Researcher: The target is an ADP-ribosylation factor from Pentapetalae: MGAIISRFARRFLPKTEVRILMVGLDASGKTTILYKLKLGEIVLTVPTIGFNVETVVYKNISFTVWDVGGQQKIRHLWRHYFQSAHGLIFVVDSNDRRRILEARNELHCILSHIELKDAILLVFANKQDVPDAMPVSEVADKLGLPTLKQRHWYIQSSSATSGRGLYEGLDWLSNNISNKAA

The starting minibinder is: MDEEEERVLREADELAELFSRGIFEEAEERAAELARRLFGEEAYRETYRIIRALRRKRLSPATYGWIMINYIAGLANAWLRRRERERRRRQ

This is the structural model for those sequences.
């Protein structure tokens, strides 16, 4: 598992800046995925305020977690985060049928930003190790992924706790970012 | 959105612009002052602790700026969530 980010990084020329934004509803597994990357991590904890900015940095590659839920009033600030992002990872809980449509709304809201029009989208259909989890095809349909005709996207089944699917998804992402950056 | 929220979000937006342009000395002090205004003296010290920790990593200016933009948005978001929670308790 500790090799995932170094293998991701080998797809890029030295000194190439690559910035990945990781989003999804709370409890979707974003933080667990970030910890599985295990390299050069910077976890910013502000005890007085009680929030984290969770970022992993390896060479010129950064992954930053952002919690999209409950942030209606700061949506106009999102343009500053988005304008430098090369890839977007959306993490969804495959077992959370109650909130899948909320996840869809957040995903499409994020994707509506012009600054992200060229970002490569990877969706992790996470928590596939749970017996009654939605199949990946159902997750894709309920998130409305087929309607994204002008977006380069992929959906990968994953279990962040075991690490299953993480390498495969990130391999796709790095390949597609590197081809675009050439 | 009330006038105080508008002022905080405008400051956050200005800070994000400064960090994106690499104008770090001004942006860092204003970020710490915003933290003090919103959460008190300890938050000012915590903001500078974070700035110093990030400087030790020798990040590129673009990456440093991007991380600090994320921090500023997190600060504003945490403050807004606290205000919304307080409003709900009074209704």
């Amino acid at each position: 598992m500790g090799a995932i980010i170094s293998r991701f990084a080998r797809r890029f020329l030295p000194k190439t800046e690559v910035r990945i934004l990781m989003v999804g509803l709370d409890a979707s597994g974003k933080t667990t995925i970030l910890y599985k990357l295990k390299l050069g991590e910077i976890v910013l904890t502000v005890p007085t305020i009680g929030f984290n900015v969770e970022t992993v940095v390896y060479k010129n590659i950064s992954f930053t977690v952002w919690d999209v839920g409950g942030q209606q009033k700061i949506r106009h600030l999102w343009r500053h985060y988005f304008q430098s992002a090369h890839g977007l990872i959306f993490v969804v809980d495959s077992n959370d049928r109650r909130r899948i449509l909320e996840a869809r709304n957040e995903l499409h809201c994020i994707l509506s930003h012009i600054e992200l029009k060229d970002a490569i989208l990877l969706v992790f259909a996470n928590k596939q190790d749970v017996p009654d989890a939605m199949p990946v095809s159902e997750v894709a349909d309920k998130l409305g992924l087929p309607t994204l005709k002008q977006r380069h996207w992929y959906i990968q089944s994953s279990s962040a706790t075991s690490g299953r699917g993480l390498y495969e998804g990130l391999d796709w992402l790095s390949n597609n970012i590197s081809n675009k950056a050439a | 959105m009330d006038e105080e929220e508008e002022r905080v979000l405008r400051e956050a937006d200005e800070l994000a612009e400064l960090f994106s342009r690499g104008i770090f000395e001004e942006a860092e002090e204003r970020a710490a002052e915003l933290a003090r205004r919103l959460f008190g003296e300890e938050a000012y010290r915590e903001t500078y602790r974070i700035i110093r920790a990030l400087r030790r990593k020798r990040l590129s200016p673009a990456t440093y700026g991007w991380i600090m933009i994320n921090y500023i948005a997190g600060l504003a978001n945490a403050w807004l969530r606290r205000r919304e929670r307080e409003r709900r308790r009074r209704q």

Modeller: Every structure and effect here comes from comparing predictions, with nothing measured.

Researcher: The first mutant is A73L, in the binder's fourth helix, where alanine lies against target W66 and Y81. What does leucine do?

Modeller: Computed binding goes up, and this becomes the template, the design that later swaps build on. Leucine keeps target Y81 and trades target W66 for L77. A larger nonpolar side chain probably fills the space between these hydrophobic residues better.

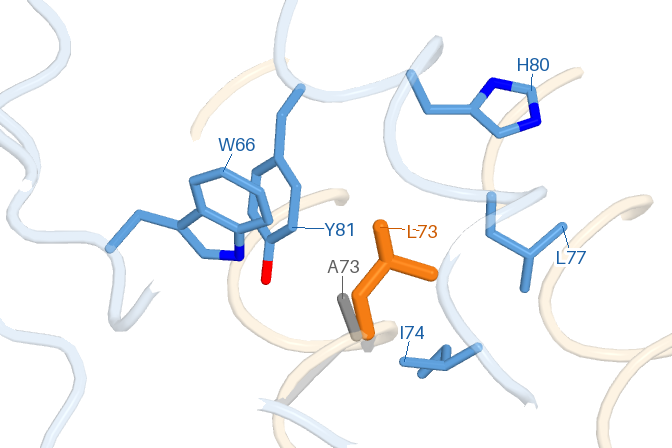
Binder swap A73L near target W66, L77 and Y81, with the old side chain gray, the new one orange and target residues blue. Only one of the repeated predictions is pictured each time, with dashes for its possible hydrogen bonds; the text goes by what most predictions agree on, which may be fewer bonds.

Researcher: What about L73A with R81Q? Binder L73 rests on target L77 and Y81, and binder R81 on target Q71.

Modeller: The pair is predicted to destabilize the complex, so the template stays. Glutamine still meets target Q71, but alanine keeps only target Y81. Given the first mutant, losing leucine is the likely cause, though R81Q may contribute.

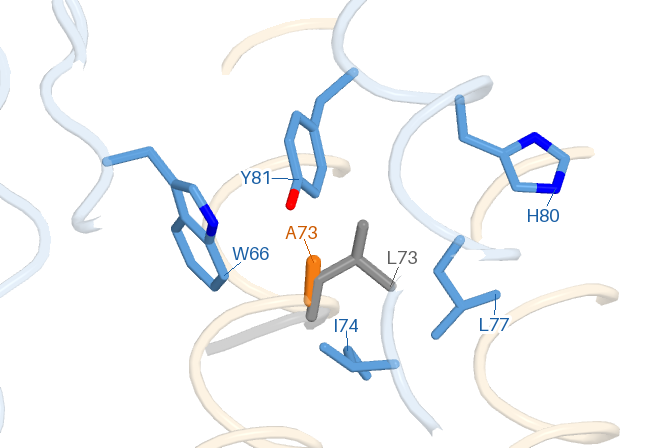
Binder swap L73A, with target W66, I74, L77, H80 and Y81.

Researcher: Next come L59I and L73R. Binder L59, in the loop before helix four, only grazes target V57, while the leucine at 73 has target L77 and Y81.

Modeller: Computed binding goes down, and neither is kept. Isoleucine settles against target V57, but arginine meets target W66 in place of L77 and Y81. A charged group probably suits this hydrophobic patch poorly, although the swaps aren't separated.

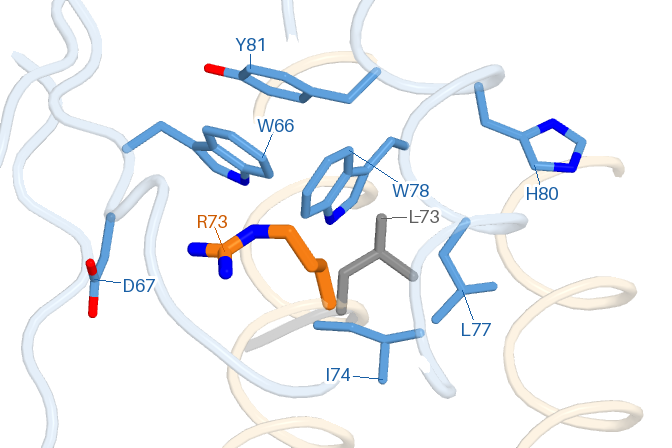
Binder swap L73R among target residues including W66, L77 and Y81.

Researcher: And S60Y with L75E? The binder's loop serine hydrogen-bonds to target E17, and its L75, in helix four, leans on target I49.

Modeller: Together they are predicted to destabilize the complex, and both are dropped. Tyrosine lies along target K15, E17 and N60 and hydrogen-bonds to the backbone of target P14. Glutamate touches target T48 instead of I49. Losing a nonpolar contact and the serine's hydrogen bond could each be costly.

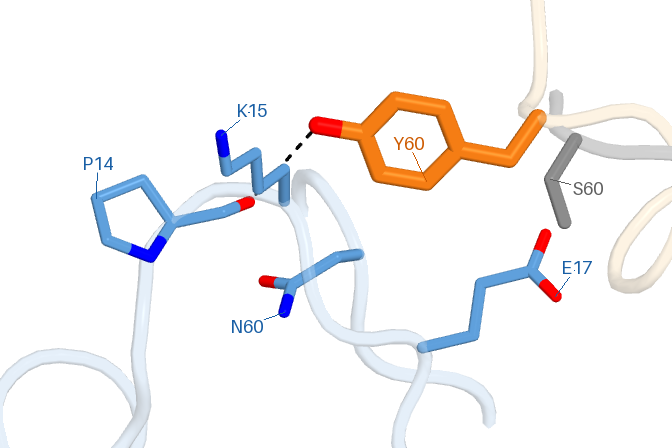
Binder swap S60Y, with target P14, K15, E17 and N60.

Researcher: Further along helix four are N77D and L80V. Binder N77 hydrogen-bonds to the backbone of target Q71, and binder L80 touches target Q71 and K73.

Modeller: Up goes computed binding, and both swaps enter the template. Aspartate gives up the hydrogen bond and sits against target I74, while valine keeps only target K73. Those contacts don't readily explain the gain. A negative charge near the target lysine might help, and binder N70 gains a hydrogen bond to target T64, but neither swap can be credited alone.

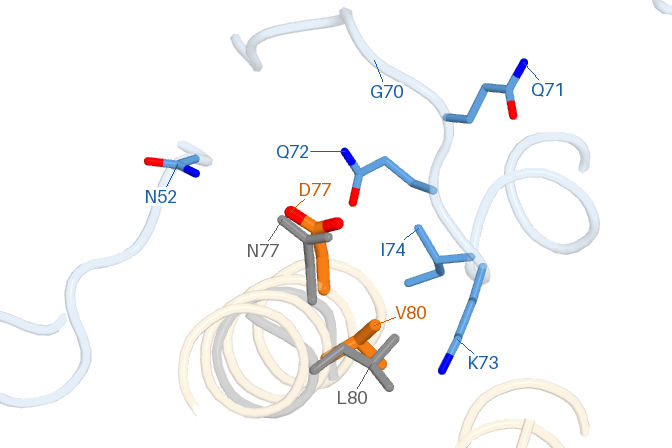
Binder swaps N77D and L80V, with target residues including Q71, K73 and I74.

Researcher: How does K57R fare? This lysine in binder helix three forms a salt bridge with target E41 and touches target I42 and V57.

Modeller: Computed binding is essentially unchanged, so lysine stays. Arginine preserves the salt bridge and hydrogen-bonds to the backbone of target V57, but leaves target I42. Either long, positive side chain seems to serve.

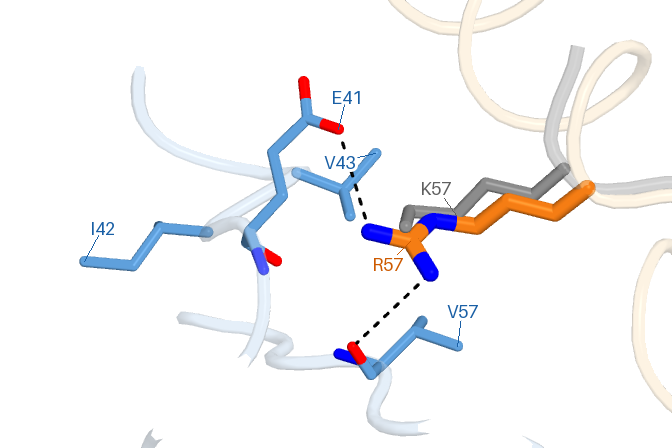
Binder swap K57R, with target E41, I42, V43 and V57.

Researcher: Then E42F and R81N. Binder E42, in helix three, meets target T48, and binder R81 now just brushes target N52 and G69.

Modeller: The predicted stability of the complex hardly moves, and the template stands. Phenylalanine finds target V46, while asparagine has no lasting partner. Both positions may be peripheral, unless the effects cancel.

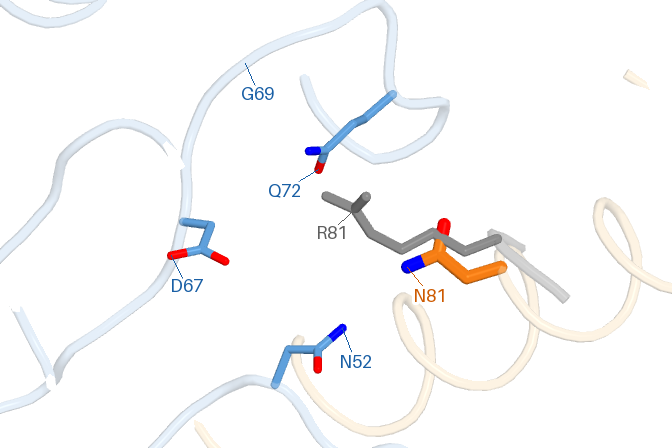
Binder swap R81N, with target N52, D67, G69 and Q72.

Researcher: What of T63Y with R87W, at opposite ends of helix four? Binder T63 hydrogen-bonds to target E17 and R19, and binder R87 sits near the similarly charged target K73.

Modeller: There is no clear change in computed binding, and neither is adopted. Tyrosine spreads over target E17, V18, R19 and N60, with hydrogen bonds to target V18, N60 and S62. Tryptophan removes the like charge but makes no stable contact. Meanwhile, binder W66 and I67 lose target T64 and T55, which may offset the additions.

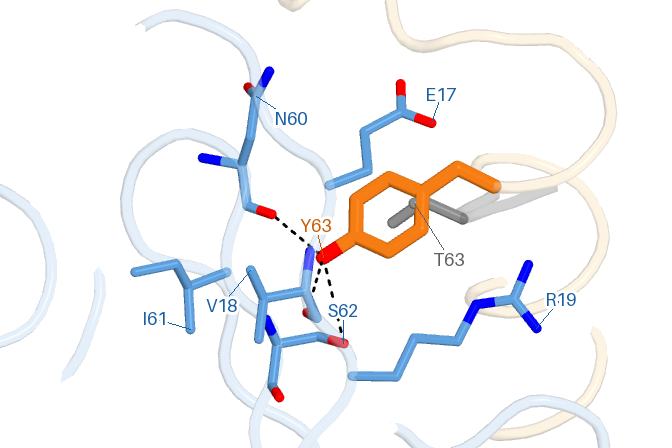
Binder swap T63Y, with target residues including E17, V18, R19, N60 and S62.

Researcher: Take A76M and E84W, also in helix four. Binder A76 scarcely reaches target I74, and binder E84 forms a salt bridge with target K73.

Modeller: This mutant is predicted to destabilize the complex and is set aside. Methionine reaches target L77, but tryptophan holds on to nothing. The missing salt bridge is a plausible cause, though methionine could also crowd the interface.

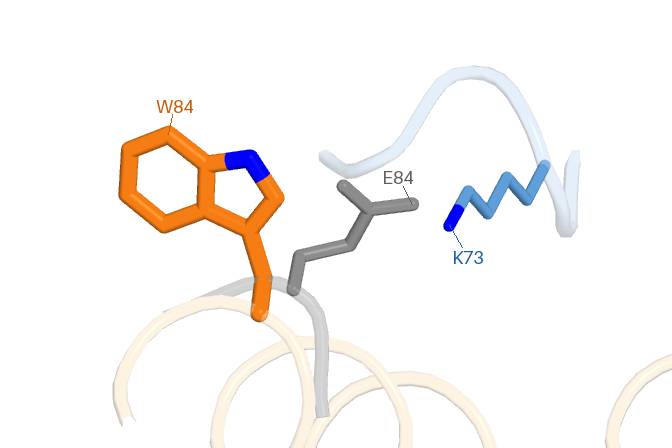
Binder swap E84W beside target K73.

Researcher: Suppose E84Q comes with E42L, replacing the binder glutamates that meet target K73 and T48, respectively.

Modeller: Computed binding goes down, leaving the template as it is. Leucine has no consistent target contact. Glutamine touches target K73 and hydrogen-bonds to target Q71, but it cannot form a salt bridge. Since an earlier mutant tolerated losing binder E42, the charge at 84 is the likelier loss.

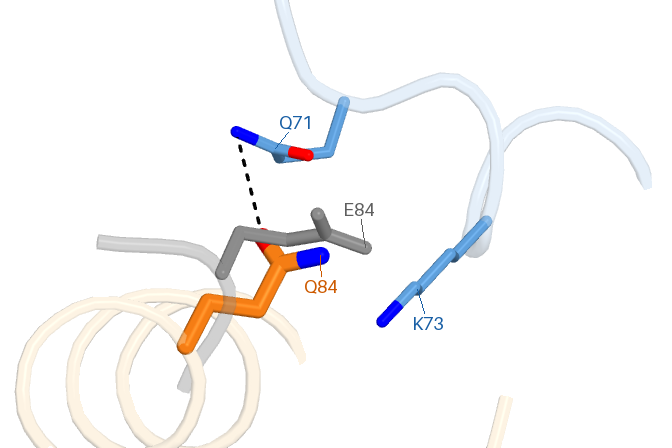
Binder swap E84Q, with target Q71 and K73.

Researcher: And L9A with E84L? Binder L9, in helix one, nestles against target K73, I74, H76 and L77, while the glutamate has its bridge to target K73.

Modeller: The prediction is a destabilized complex, so both are discarded. Alanine only skims target H76 and L77, and leucine touches target K73 without pairing with its charge. Lost packing may matter, but every mutant so far that removes binder E84 does worse. That points to the salt bridge, although each carries another swap.

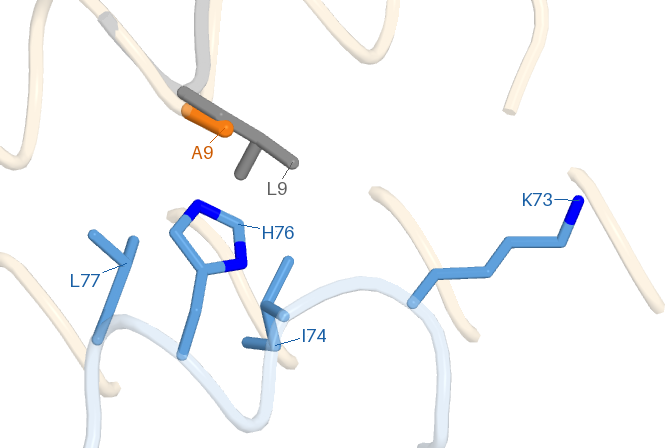
Binder swap L9A, with target K73, I74, H76 and L77.

Researcher: In the middle of helix four come N70D and G74K. Binder N70 hydrogen-bonds to target T64 and touches target Y81. Binder G74 makes only faint contact with target F51, V53 and Y81.

Modeller: They are predicted to stabilize the complex, and this mutant becomes the template. Aspartate lies against target V53, T64 and Y81 and hydrogen-bonds to target T55 and Y81. Lysine runs along target F51 and hydrogen-bonds to the backbone of target V65. The hydroxyls plausibly suit a carboxylate, and lysine may fill space that glycine left open. Replacing glycine could also steady the helix. The individual contributions are unknown.

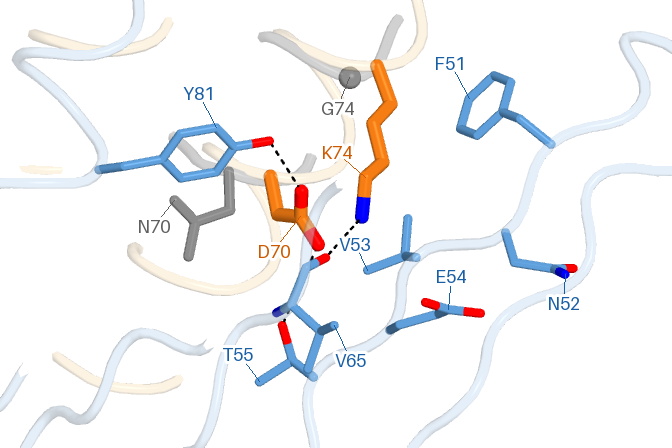
Binder swaps N70D and G74K, with target residues including F51, V53, T55, V65 and Y81.

Researcher: What happens with R49V and L73V? Binder R49, in helix three, is only just in reach of target T45, and binder L73 still sits on target L77 and Y81.

Modeller: Computed binding holds about level, and the template is retained. Valine 49 has no regular contact, while valine 73 keeps both of leucine's partners. A smaller branched hydrophobic residue apparently suffices if it still reaches target L77 and Y81, which alanine and arginine do not both manage.

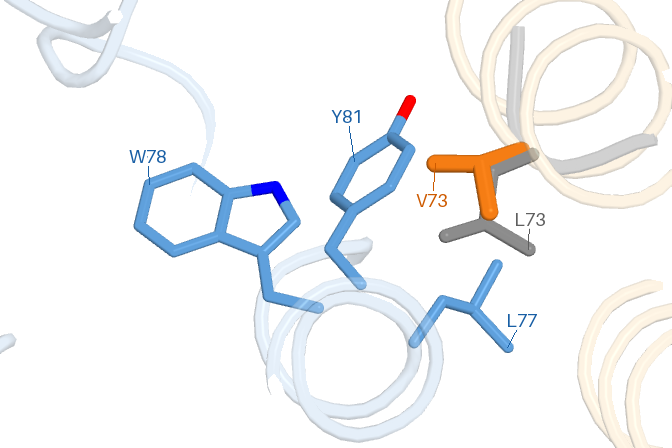
Binder swap L73V, with target L77, W78 and Y81.

Researcher: Now D13T and Y71R. Binder D13, in helix one, touches target L77, forms a salt bridge with target R79 and hydrogen-bonds to target H80. Binder Y71, in helix four, covers target V46, F51 and V53.

Modeller: Computed binding goes down sharply, and the template keeps both original residues. The mutant has no reliable predicted placement on the target, so its new contacts can't be described. It removes a charge pair and puts a charge where an aromatic ring met a hydrophobic surface. Either change, or both, could be responsible.

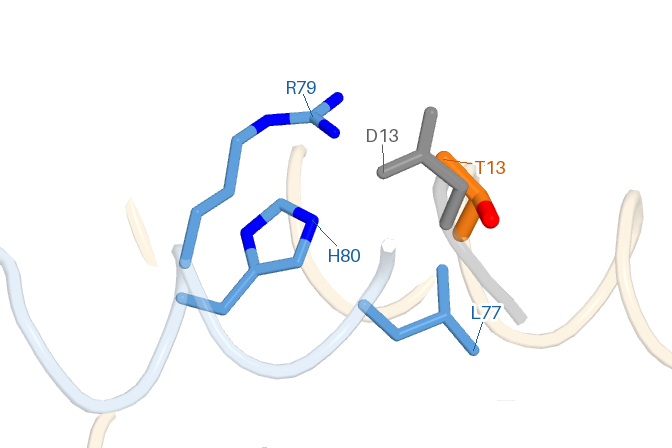
Binder swap D13T, with target L77, R79 and H80.

Researcher: How about W66L and D77T in helix four? Binder W66 rests against target R19, and binder D77 against target I74.

Modeller: The complex is predicted to be about as stable as before, so neither is carried forward. Leucine and threonine each keep the same partner. This suggests that neither the large ring at 66 nor the charge at 77 is essential, and it weakens the idea that aspartate's charge drove the earlier gain.

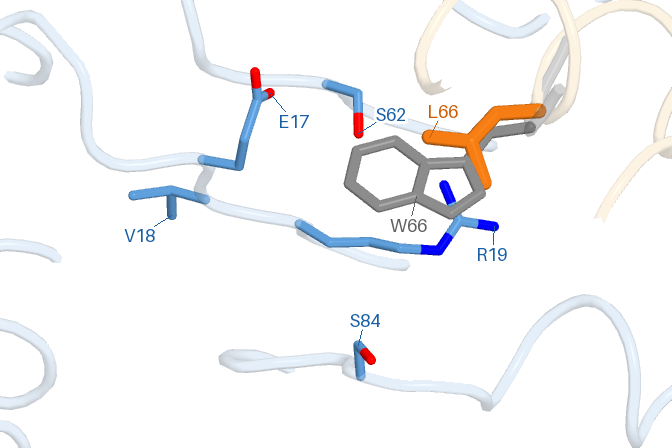
Binder swap W66L, with target residues including E17, R19 and S62.

Researcher: Which design comes out best overall?

Modeller: The template carrying N70D, A73L, G74K, N77D and L80V, all in helix four. Its computed binding is far above the starting design's, and its interface is predicted with confidence. Its sequence is: MDEEEERVLREADELAELFSRGIFEEAEERAAELARRLFGEEAYRETYRIIRALRRKRLSPATYGWIMIDYILKLADAWVRRRERERRRRQ

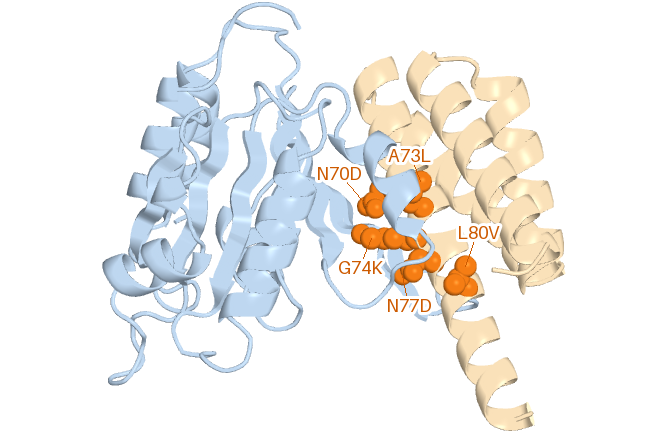
The final complex, with the target pale blue, the binder pale orange and side chains that differ from the start shown as orange spheres.

Researcher: So what does this target want from a binder?

Modeller: The predictions favor a fourth helix that covers the target's hydrophobic surface and meets the polar groups within it. The clearest case is binder position 73, where leucine, or apparently valine, spans target L77 and Y81. They also favor binder D70 and K74 together, the aspartate engaging the hydroxyls of target T55 and Y81, and the lysine reaching target F51 and the V65 backbone. Binder D77 and V80 help as a pair, though threonine seems acceptable at 77.

Other preferences are inferred from paired swaps. The predictions favor keeping an aromatic residue at binder 71 over target V46, F51 and V53, and nonpolar bulk at binder 75 by target I49 and at binder 9 by target H76. They also favor acids at binder 13 and 84, facing target R79 and K73. Binder positions 42, 49, 57, 63, 66, 81 and 87 look more forgiving.

What they disfavor is a charge at binder 71, 73 or 75, alanine at 9 or 73, and loss of either of those acids. Extra contacts at the edge of the interface bring no predicted gain in these mutants.